# An antibody Fv against the allosteric domain of LeuA

A tyrosine on a helix, surrounded largely by hydrophobic side chains, is the landmark of this site. The target is a bacterial protein containing the allosteric (dimerisation) domain of 2-isopropylmalate synthase, LeuA. All structures and binding effects here come from a model, and none has been tested at the bench.

Target sequence: MKLSLYQVHAVTEGTDAQATVSVKIEENDRTTVGQSADTDTLVASANAYLNALNKMLIKREKKSLYKNIEHQKIKGGV

Starting Fv: VH: QVQLVQSGAELKKPGSSVKVSCKASGYTSSDTYDNWVKQAPGQGLEWIGRIRSYNDKTHYNQDFKDKATLTVDKSTNTAYMELSSLRSEDTAVYYCARIDFFSLHDWGQGTLVTVSS VL: DIQMTQSPSTLSASVGDRVTITCKASENIHIFLSWYQQKPGKAPKLLIYGASLLQTGVPSRFSGSGSGTDFTLTISSLQPDDFATYYCGQLNPSSVTFGQGTKVEVK

A model of the two together, with the target as the first chain:
């Protein structure tokens, strides 16, 4: 698993300035993007990474389920 | 690409104070998280605290709240740590380190502070 | 306070060995764990961040795994350059905590 994008968009001026963070991660031929915003860039970065990771885990699970469905085609096969 | 260059070694007497500097060179952000780490001789790493350059907000390890004071000078891209009321157990190498993507990514070369009578 | 416990404290190994170092957090830290390498007289160097992400320039024989409280650093085939002390560390918005270190030395 590899980080391929880490962007911090606009720390706005003022007391309640927010950072928006985008994270892209890659695994084999799969990619996911997570985004988050917070006045603390560390919190935004952590949440953006967690969002991207959660999406990647869902993709892993879907691929595994699809493979199991193919193995169960024995009785219905044409 | 960021280099953190720390001030030179210090030999101090008990009861005095010392101020260690950590100057960033290369391309740097205006919003940085500068951390300080202690390593006593033959010992592991111990986090002292962190300061955010954007708003000067600090977090300290409770063991260092009465020992260390962290500041930053944004105009010179330099973080400072002051250690007060020095004792022999304060003898250590002190590192500055910057956060990048939720890790201590960039480290200074370390500053040896020796406290002896 | 979050406590990080590494094991073993010292590990004797030969070039070519598979080396495994574990790190346990006292509470759930999700995937916010990093691994650092330190050689005598040198600053620590980041190896792994986000539990499993390899830092640029770090050899692919290094890998990290785990989430929650249990984490592992693996060196698939130890090289002469890998004799060093290794630290795990957690980082959250308010604090940083390191494990006590694992010294990997020549058998």

Residues are numbered sequentially along each chain, without an antibody numbering scheme. Each design is made from, and compared with, the best so far, called the parent.

## The light-chain edge and the target's D40–L42 stretch

Light-chain Y49->N leaves predicted affinity about the same, and the parent stays. This framework tyrosine rests on target L3, whereas asparagine only grazes target Y6. The Fv shifts and trades contacts, gaining among others a hydrogen bond from heavy-chain D100 to target Y6, which may offset the lost packing.

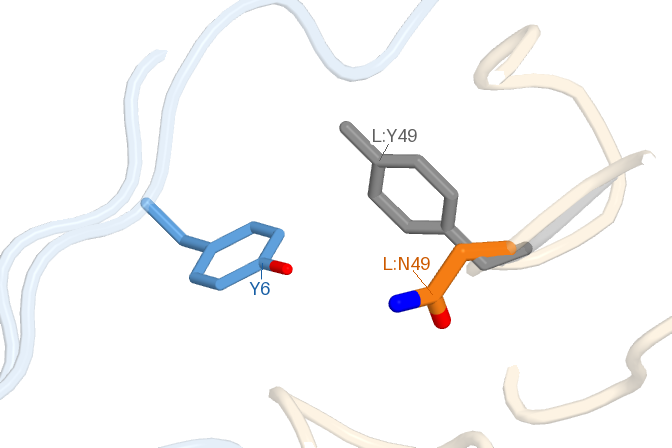
Light-chain Y49->N near target Y6, with the old binder laid onto the new pose, the old side chain gray, the new one orange and target residues blue. Only one of the repeated predictions is pictured each time, with dashes for its possible hydrogen bonds; the description keeps to bonds found in a majority of the models.

Heavy-chain Y33->I + R50->Y is expected to hurt. In CDR-H1, Y33 hydrogen-bonds to target D40 and the T41 backbone while lying against T41 and L42; R50 in CDR-H2 only brushes target L42. Isoleucine cannot supply those side-chain hydrogen bonds, but the model finds no reliable pose, and either mutation could be responsible.

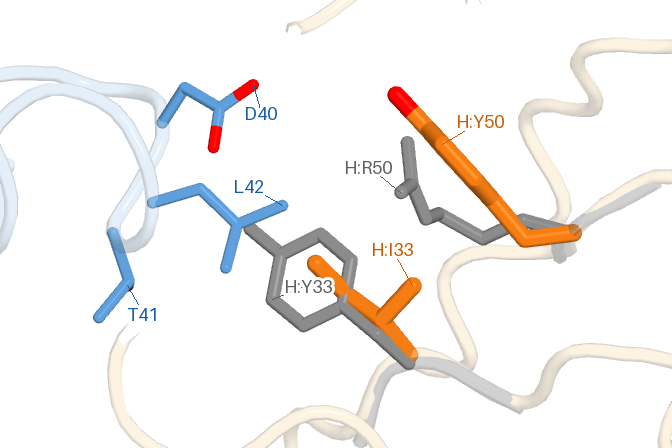
Heavy-chain Y33->I + R50->Y, laid onto the parent's pose, with target D40, T41 and L42.

With heavy-chain Y33->S alone, the predicted effect is negative, and the pose is again uncertain. Serine keeps a hydroxyl but has neither tyrosine's reach nor its ring. This suggests that the target's D40–L42 stretch needs more than a small polar group.

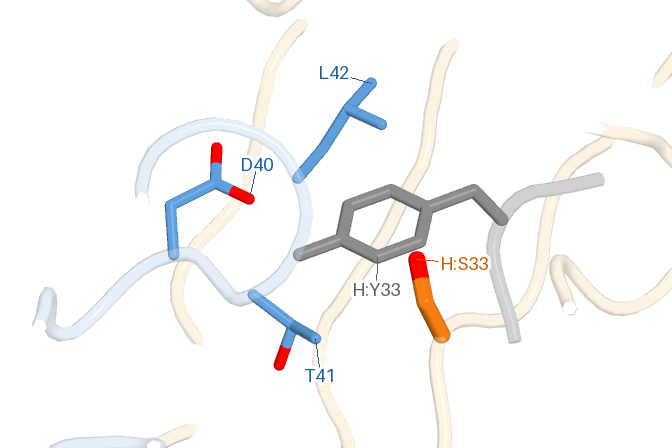
Heavy-chain Y33->S beside target D40, T41 and L42.

Light-chain F32->V + L53->I comes out behind in the prediction. F32 in CDR-L1 covers target A46 and L50, and L53 in CDR-L2 meets target M1, K2 and Y49. Both replacements are hydrophobic but branch close to the backbone, so they may fit poorly. No dependable pose is available to check this.

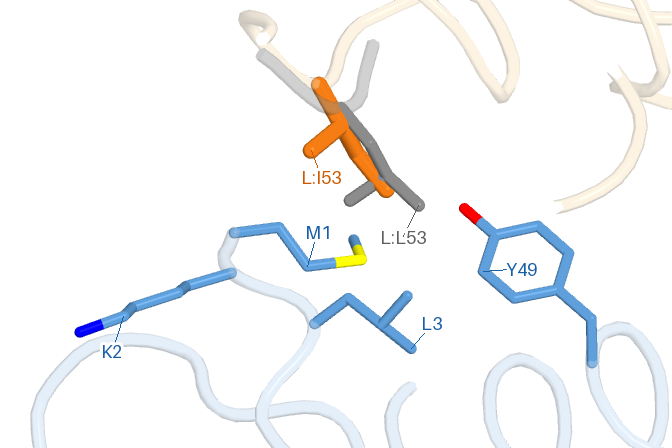
Light-chain L53->I with target M1, K2, L3 and Y49.

Predicted affinity decreases with heavy-chain Y33->E + Y54->F, which the model also cannot place with confidence. Phenylalanine lacks the hydroxyl of Y54, a CDR-H2 residue that hydrogen-bonds to the backbone of target T12 and G14. Glutamate would put a negative charge near target D40. Either could be costly, and the starting Fv remains the parent.

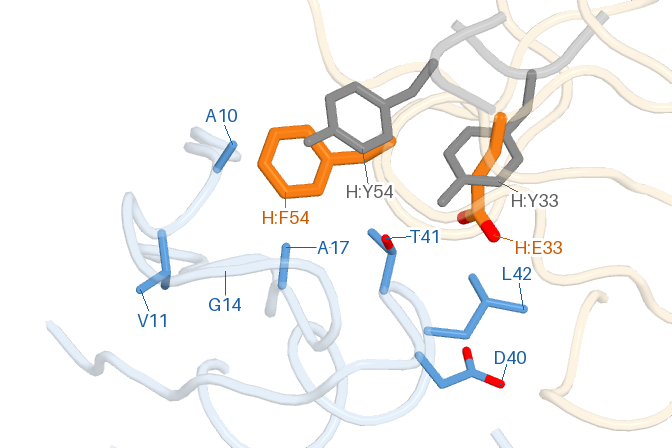
Heavy-chain Y33->E + Y54->F with target residues including G14, A17, D40, T41 and L42.

## CDR-H2 and the target's loops

Heavy-chain Y54->K + light-chain H30->R is expected to help, and becomes the parent. Lysine gives up the bonds to target T12 and G14, instead lying along T15 and hydrogen-bonding to the A17 backbone. In CDR-L1, arginine reaches target L50, where histidine has no steady contact. Long, flexible side chains seem to suit these edges, though the credit cannot be divided.

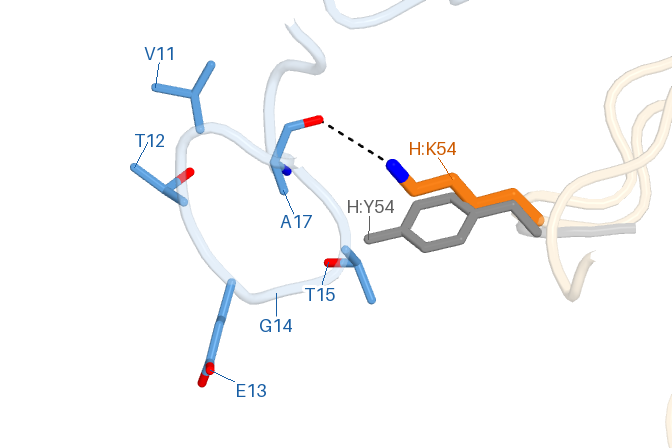
Heavy-chain Y54->K against the target loop that includes T12, G14, T15 and A17.

Heavy-chain K54->R makes no clear difference to the prediction, so lysine stays. Arginine keeps the contact with target T15 but loses the hydrogen bond to A17, suggesting that this bond is dispensable.

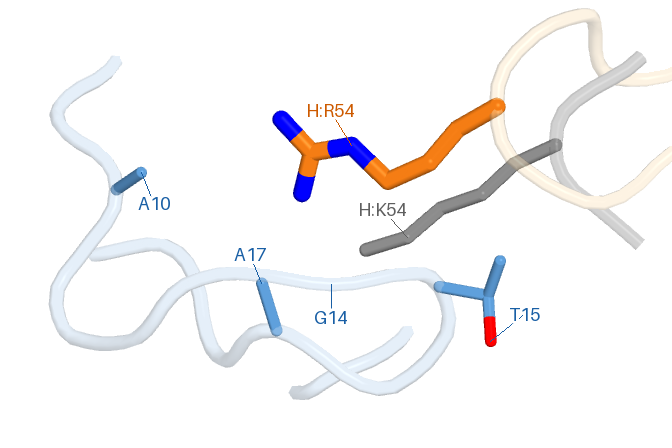
Heavy-chain K54->R with target A10, G14, T15 and A17.

For heavy-chain R52->Q + F102->S, the predicted effect is negative. R52 in CDR-H2 hydrogen-bonds to the backbone of target T39, which glutamine hardly reaches. F102 in CDR-H3 sits against target S45, A46 and Y49, while serine only skims L42, S45 and A46. Both shorter side chains withdraw from the surface, plausibly explaining the loss.

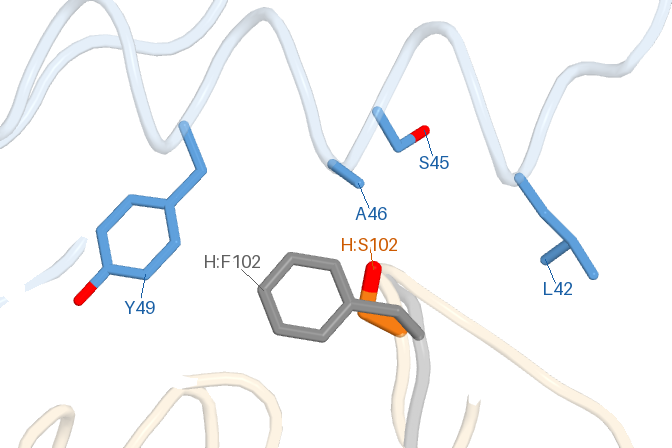
Heavy-chain F102->S facing target L42, S45, A46 and Y49.

## The surface around target Y49

Heavy-chain F102->I + light-chain L53->F comes out ahead in the prediction, and both mutations are carried forward. Isoleucine keeps target S45 and Y49 but lets go of A46. Phenylalanine retains leucine's contacts with target M1, K2 and Y49 and extends to the strand residues L3 and I25. Light-chain F32 also gains target Y49. Fuller coverage of this hydrophobic patch is a plausible benefit, but the pair does not isolate it.

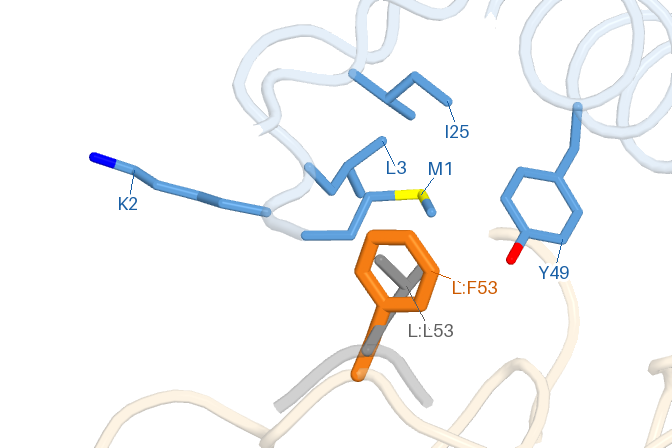
Light-chain L53->F among target M1, K2, L3, I25 and Y49.

Predicted affinity decreases sharply with heavy-chain D31->R + light-chain F53->Y. D31 in CDR-H1 hydrogen-bonds to target T41, whereas arginine merely grazes A10 and T41. The new tyrosine forms a hydrogen bond to target Y49 but loses K2 and I25, and heavy-chain I102 and light-chain I31 also lose packing. The charge reversal, a hydroxyl in a hydrophobic patch, or both may be to blame.

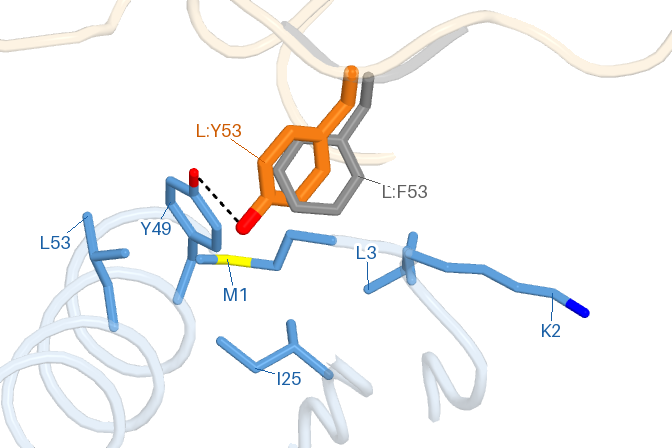
Light-chain F53->Y with target M1, K2, L3, I25, Y49 and L53.

Heavy-chain F101->M is roughly neutral in the prediction and is not kept. This CDR-H3 phenylalanine spans target L3, Y6, V23, S45 and Y49; methionine holds only L3 and Y6. Other contacts come and go, including a new hydrogen bond from heavy-chain K54 to the target G14 backbone. A flexible hydrophobic side chain appears adequate here.

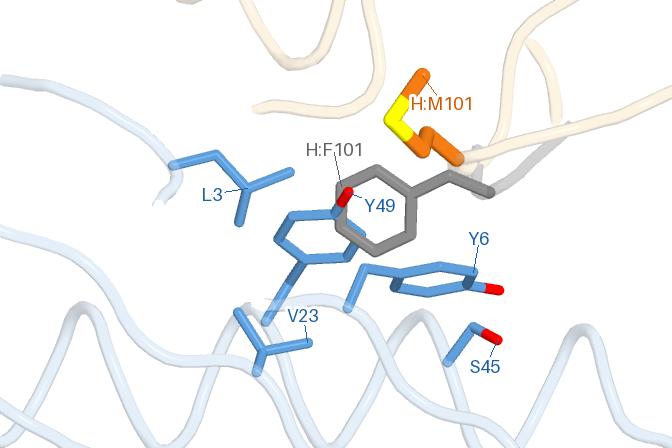
Heavy-chain F101->M with target L3, Y6, V23, S45 and Y49.

Light-chain I31->G increases predicted affinity and gives the new parent. Isoleucine in CDR-L1 touches target Y49, L50 and L53, while glycine makes no steady contact. Heavy-chain Y33 also loses packing on target D40, as does heavy-chain I102 on target Y49. The contacts do not explain the gain; relief of crowding or a freer loop is only a guess.

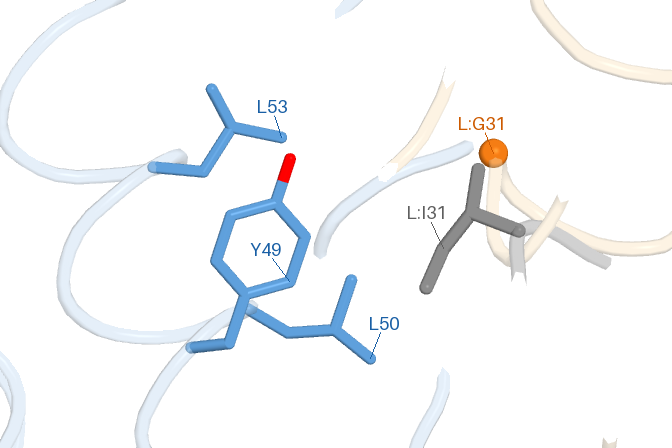
Light-chain I31->G opposite target Y49, L50 and L53.

## The CDR3 loops and the rim of the site

Heavy-chain D100->T + light-chain R30->I comes out behind in the prediction. D100 in CDR-H3 only brushes target Y6, and threonine has no steady partner. In this parent, R30 hydrogen-bonds to the backbone of target K73 and leans on I74; isoleucine contacts target L50 instead. Losing hold of the target's C-terminal tail is a likely cost, although D100 could matter too.

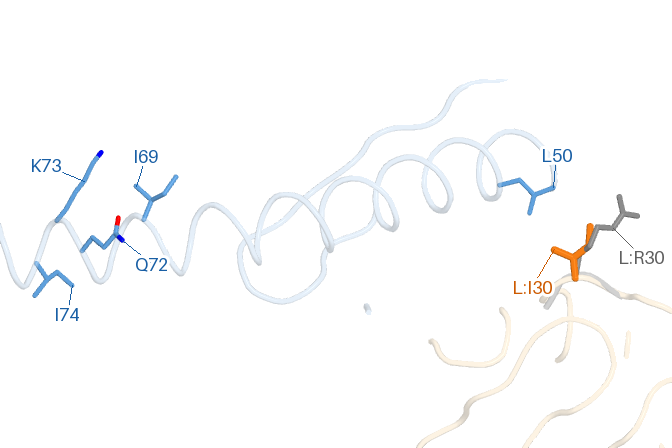
Light-chain R30->I with target L50, I69, Q72, K73 and I74.

The reversion heavy-chain I102->F is expected to hurt. Isoleucine now contacts just target S45, while phenylalanine covers L42, S45 and A46. However, neighbouring heavy-chain F101 loses target S45, so the larger ring may crowd it. In this background, the model prefers isoleucine despite its smaller footprint.

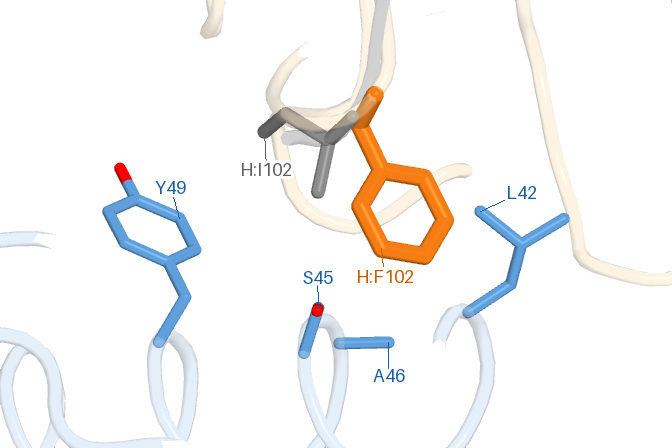
Heavy-chain I102->F against target L42, S45, A46 and Y49.

Light-chain P93->D has little predicted effect, and proline is retained. In CDR-L3, proline rests on target V43 and I74, whereas aspartate has no steady contact. Light-chain R30 picks up target L50, perhaps compensating.

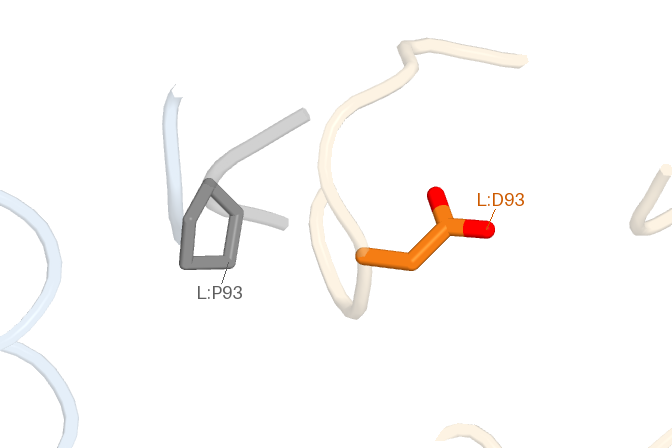
Light-chain P93->D, with the old binder laid onto the new pose and no target residue near enough to draw.

The predicted effect of heavy-chain I102->V + light-chain P93->G is negative. Valine loses target S45 and scarcely reaches A46, glycine gives up target V43 and I74, and the pose shifts. Since aspartate sheds the same proline contacts without a clear penalty, the shorter valine or glycine's added flexibility is the likelier cause.

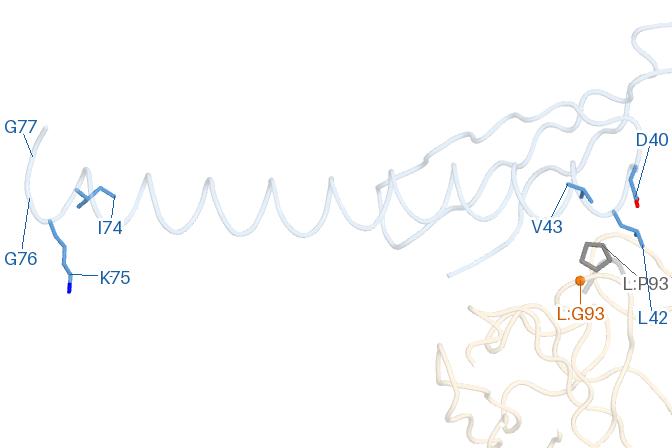
Light-chain P93->G with target residues including L42, V43, I74 and G77.

Heavy-chain Y33->T + light-chain G50->L decreases predicted affinity. Threonine loses tyrosine's hydrogen bonds and packing, only grazing target T41. In CDR-L2, leucine presses on target Y49, which glycine hardly touches. The Fv shifts: heavy-chain R50 forms a salt bridge with target D40 and heavy-chain R52 reaches A17 and A19, but heavy-chain D31 and K54 lose their holds. The missing tyrosine fits the earlier results at that position, though leucine's bulk may contribute.

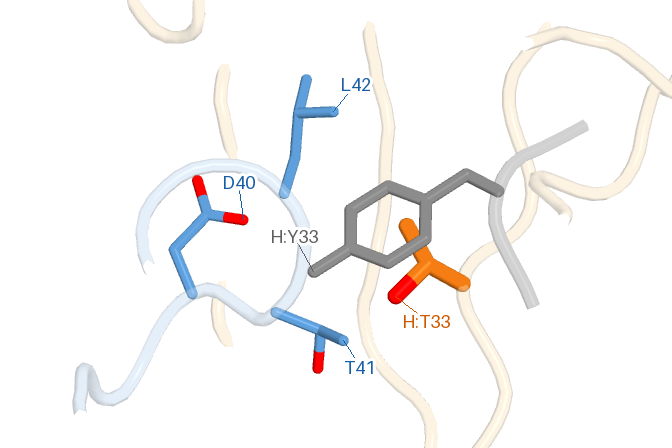
Heavy-chain Y33->T beside target D40, T41 and L42.

## The interface as a whole

The best design carries heavy-chain Y54->K + F102->I and light-chain H30->R + I31->G + L53->F. It comes out far ahead of the starting Fv in the prediction, with moderate confidence in the modelled interface.

Final Fv: VH: QVQLVQSGAELKKPGSSVKVSCKASGYTSSDTYDNWVKQAPGQGLEWIGRIRSKNDKTHYNQDFKDKATLTVDKSTNTAYMELSSLRSEDTAVYYCARIDFISLHDWGQGTLVTVSS VL: DIQMTQSPSTLSASVGDRVTITCKASENIRGFLSWYQQKPGKAPKLLIYGASFLQTGVPSRFSGSGSGTDFTLTISSLQPDDFATYYCGQLNPSSVTFGQGTKVEVK

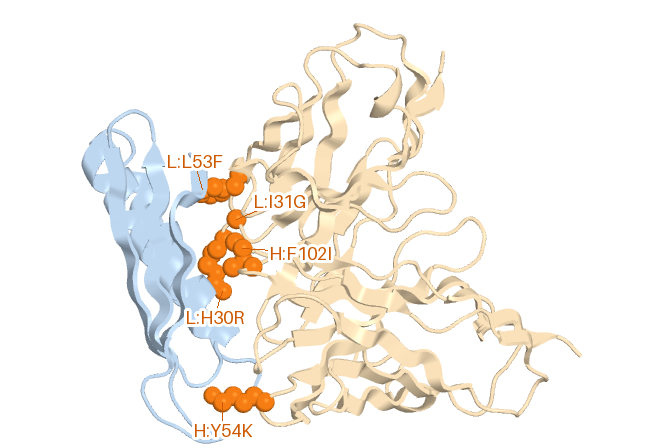
The final complex, with the target pale blue, the binder pale orange and side chains that differ from the start as orange spheres.

At the target's T39–L42 stretch, the predictions favor tyrosine at heavy-chain 33, combining hydrogen bonds with packing. Every design replacing it falls behind, although only serine is tested alone. Heavy-chain D31 and R52 add hydrogen bonds nearby and appear worth keeping, on evidence from paired mutations.

Around target Y49, the predictions favor hydrophobic side chains of suitable size: phenylalanine at light-chain 32 and 53, phenylalanine or methionine at heavy-chain 101, and isoleucine at heavy-chain 102. Light-chain 31 does better as glycine than as isoleucine. At the edges, they favor long basic residues, with lysine or arginine at heavy-chain 54 beside target T15 and arginine at light-chain 30 beside target K73 and I74. Light-chain 49 tolerates asparagine, and light-chain 93 tolerates aspartate.

The predictions argue against removing heavy-chain Y33, against either enlarging or shrinking heavy-chain I102, and especially against combining arginine at heavy-chain 31 with tyrosine at light-chain 53. On this target, extra contacts alone are a poor guide to predicted affinity.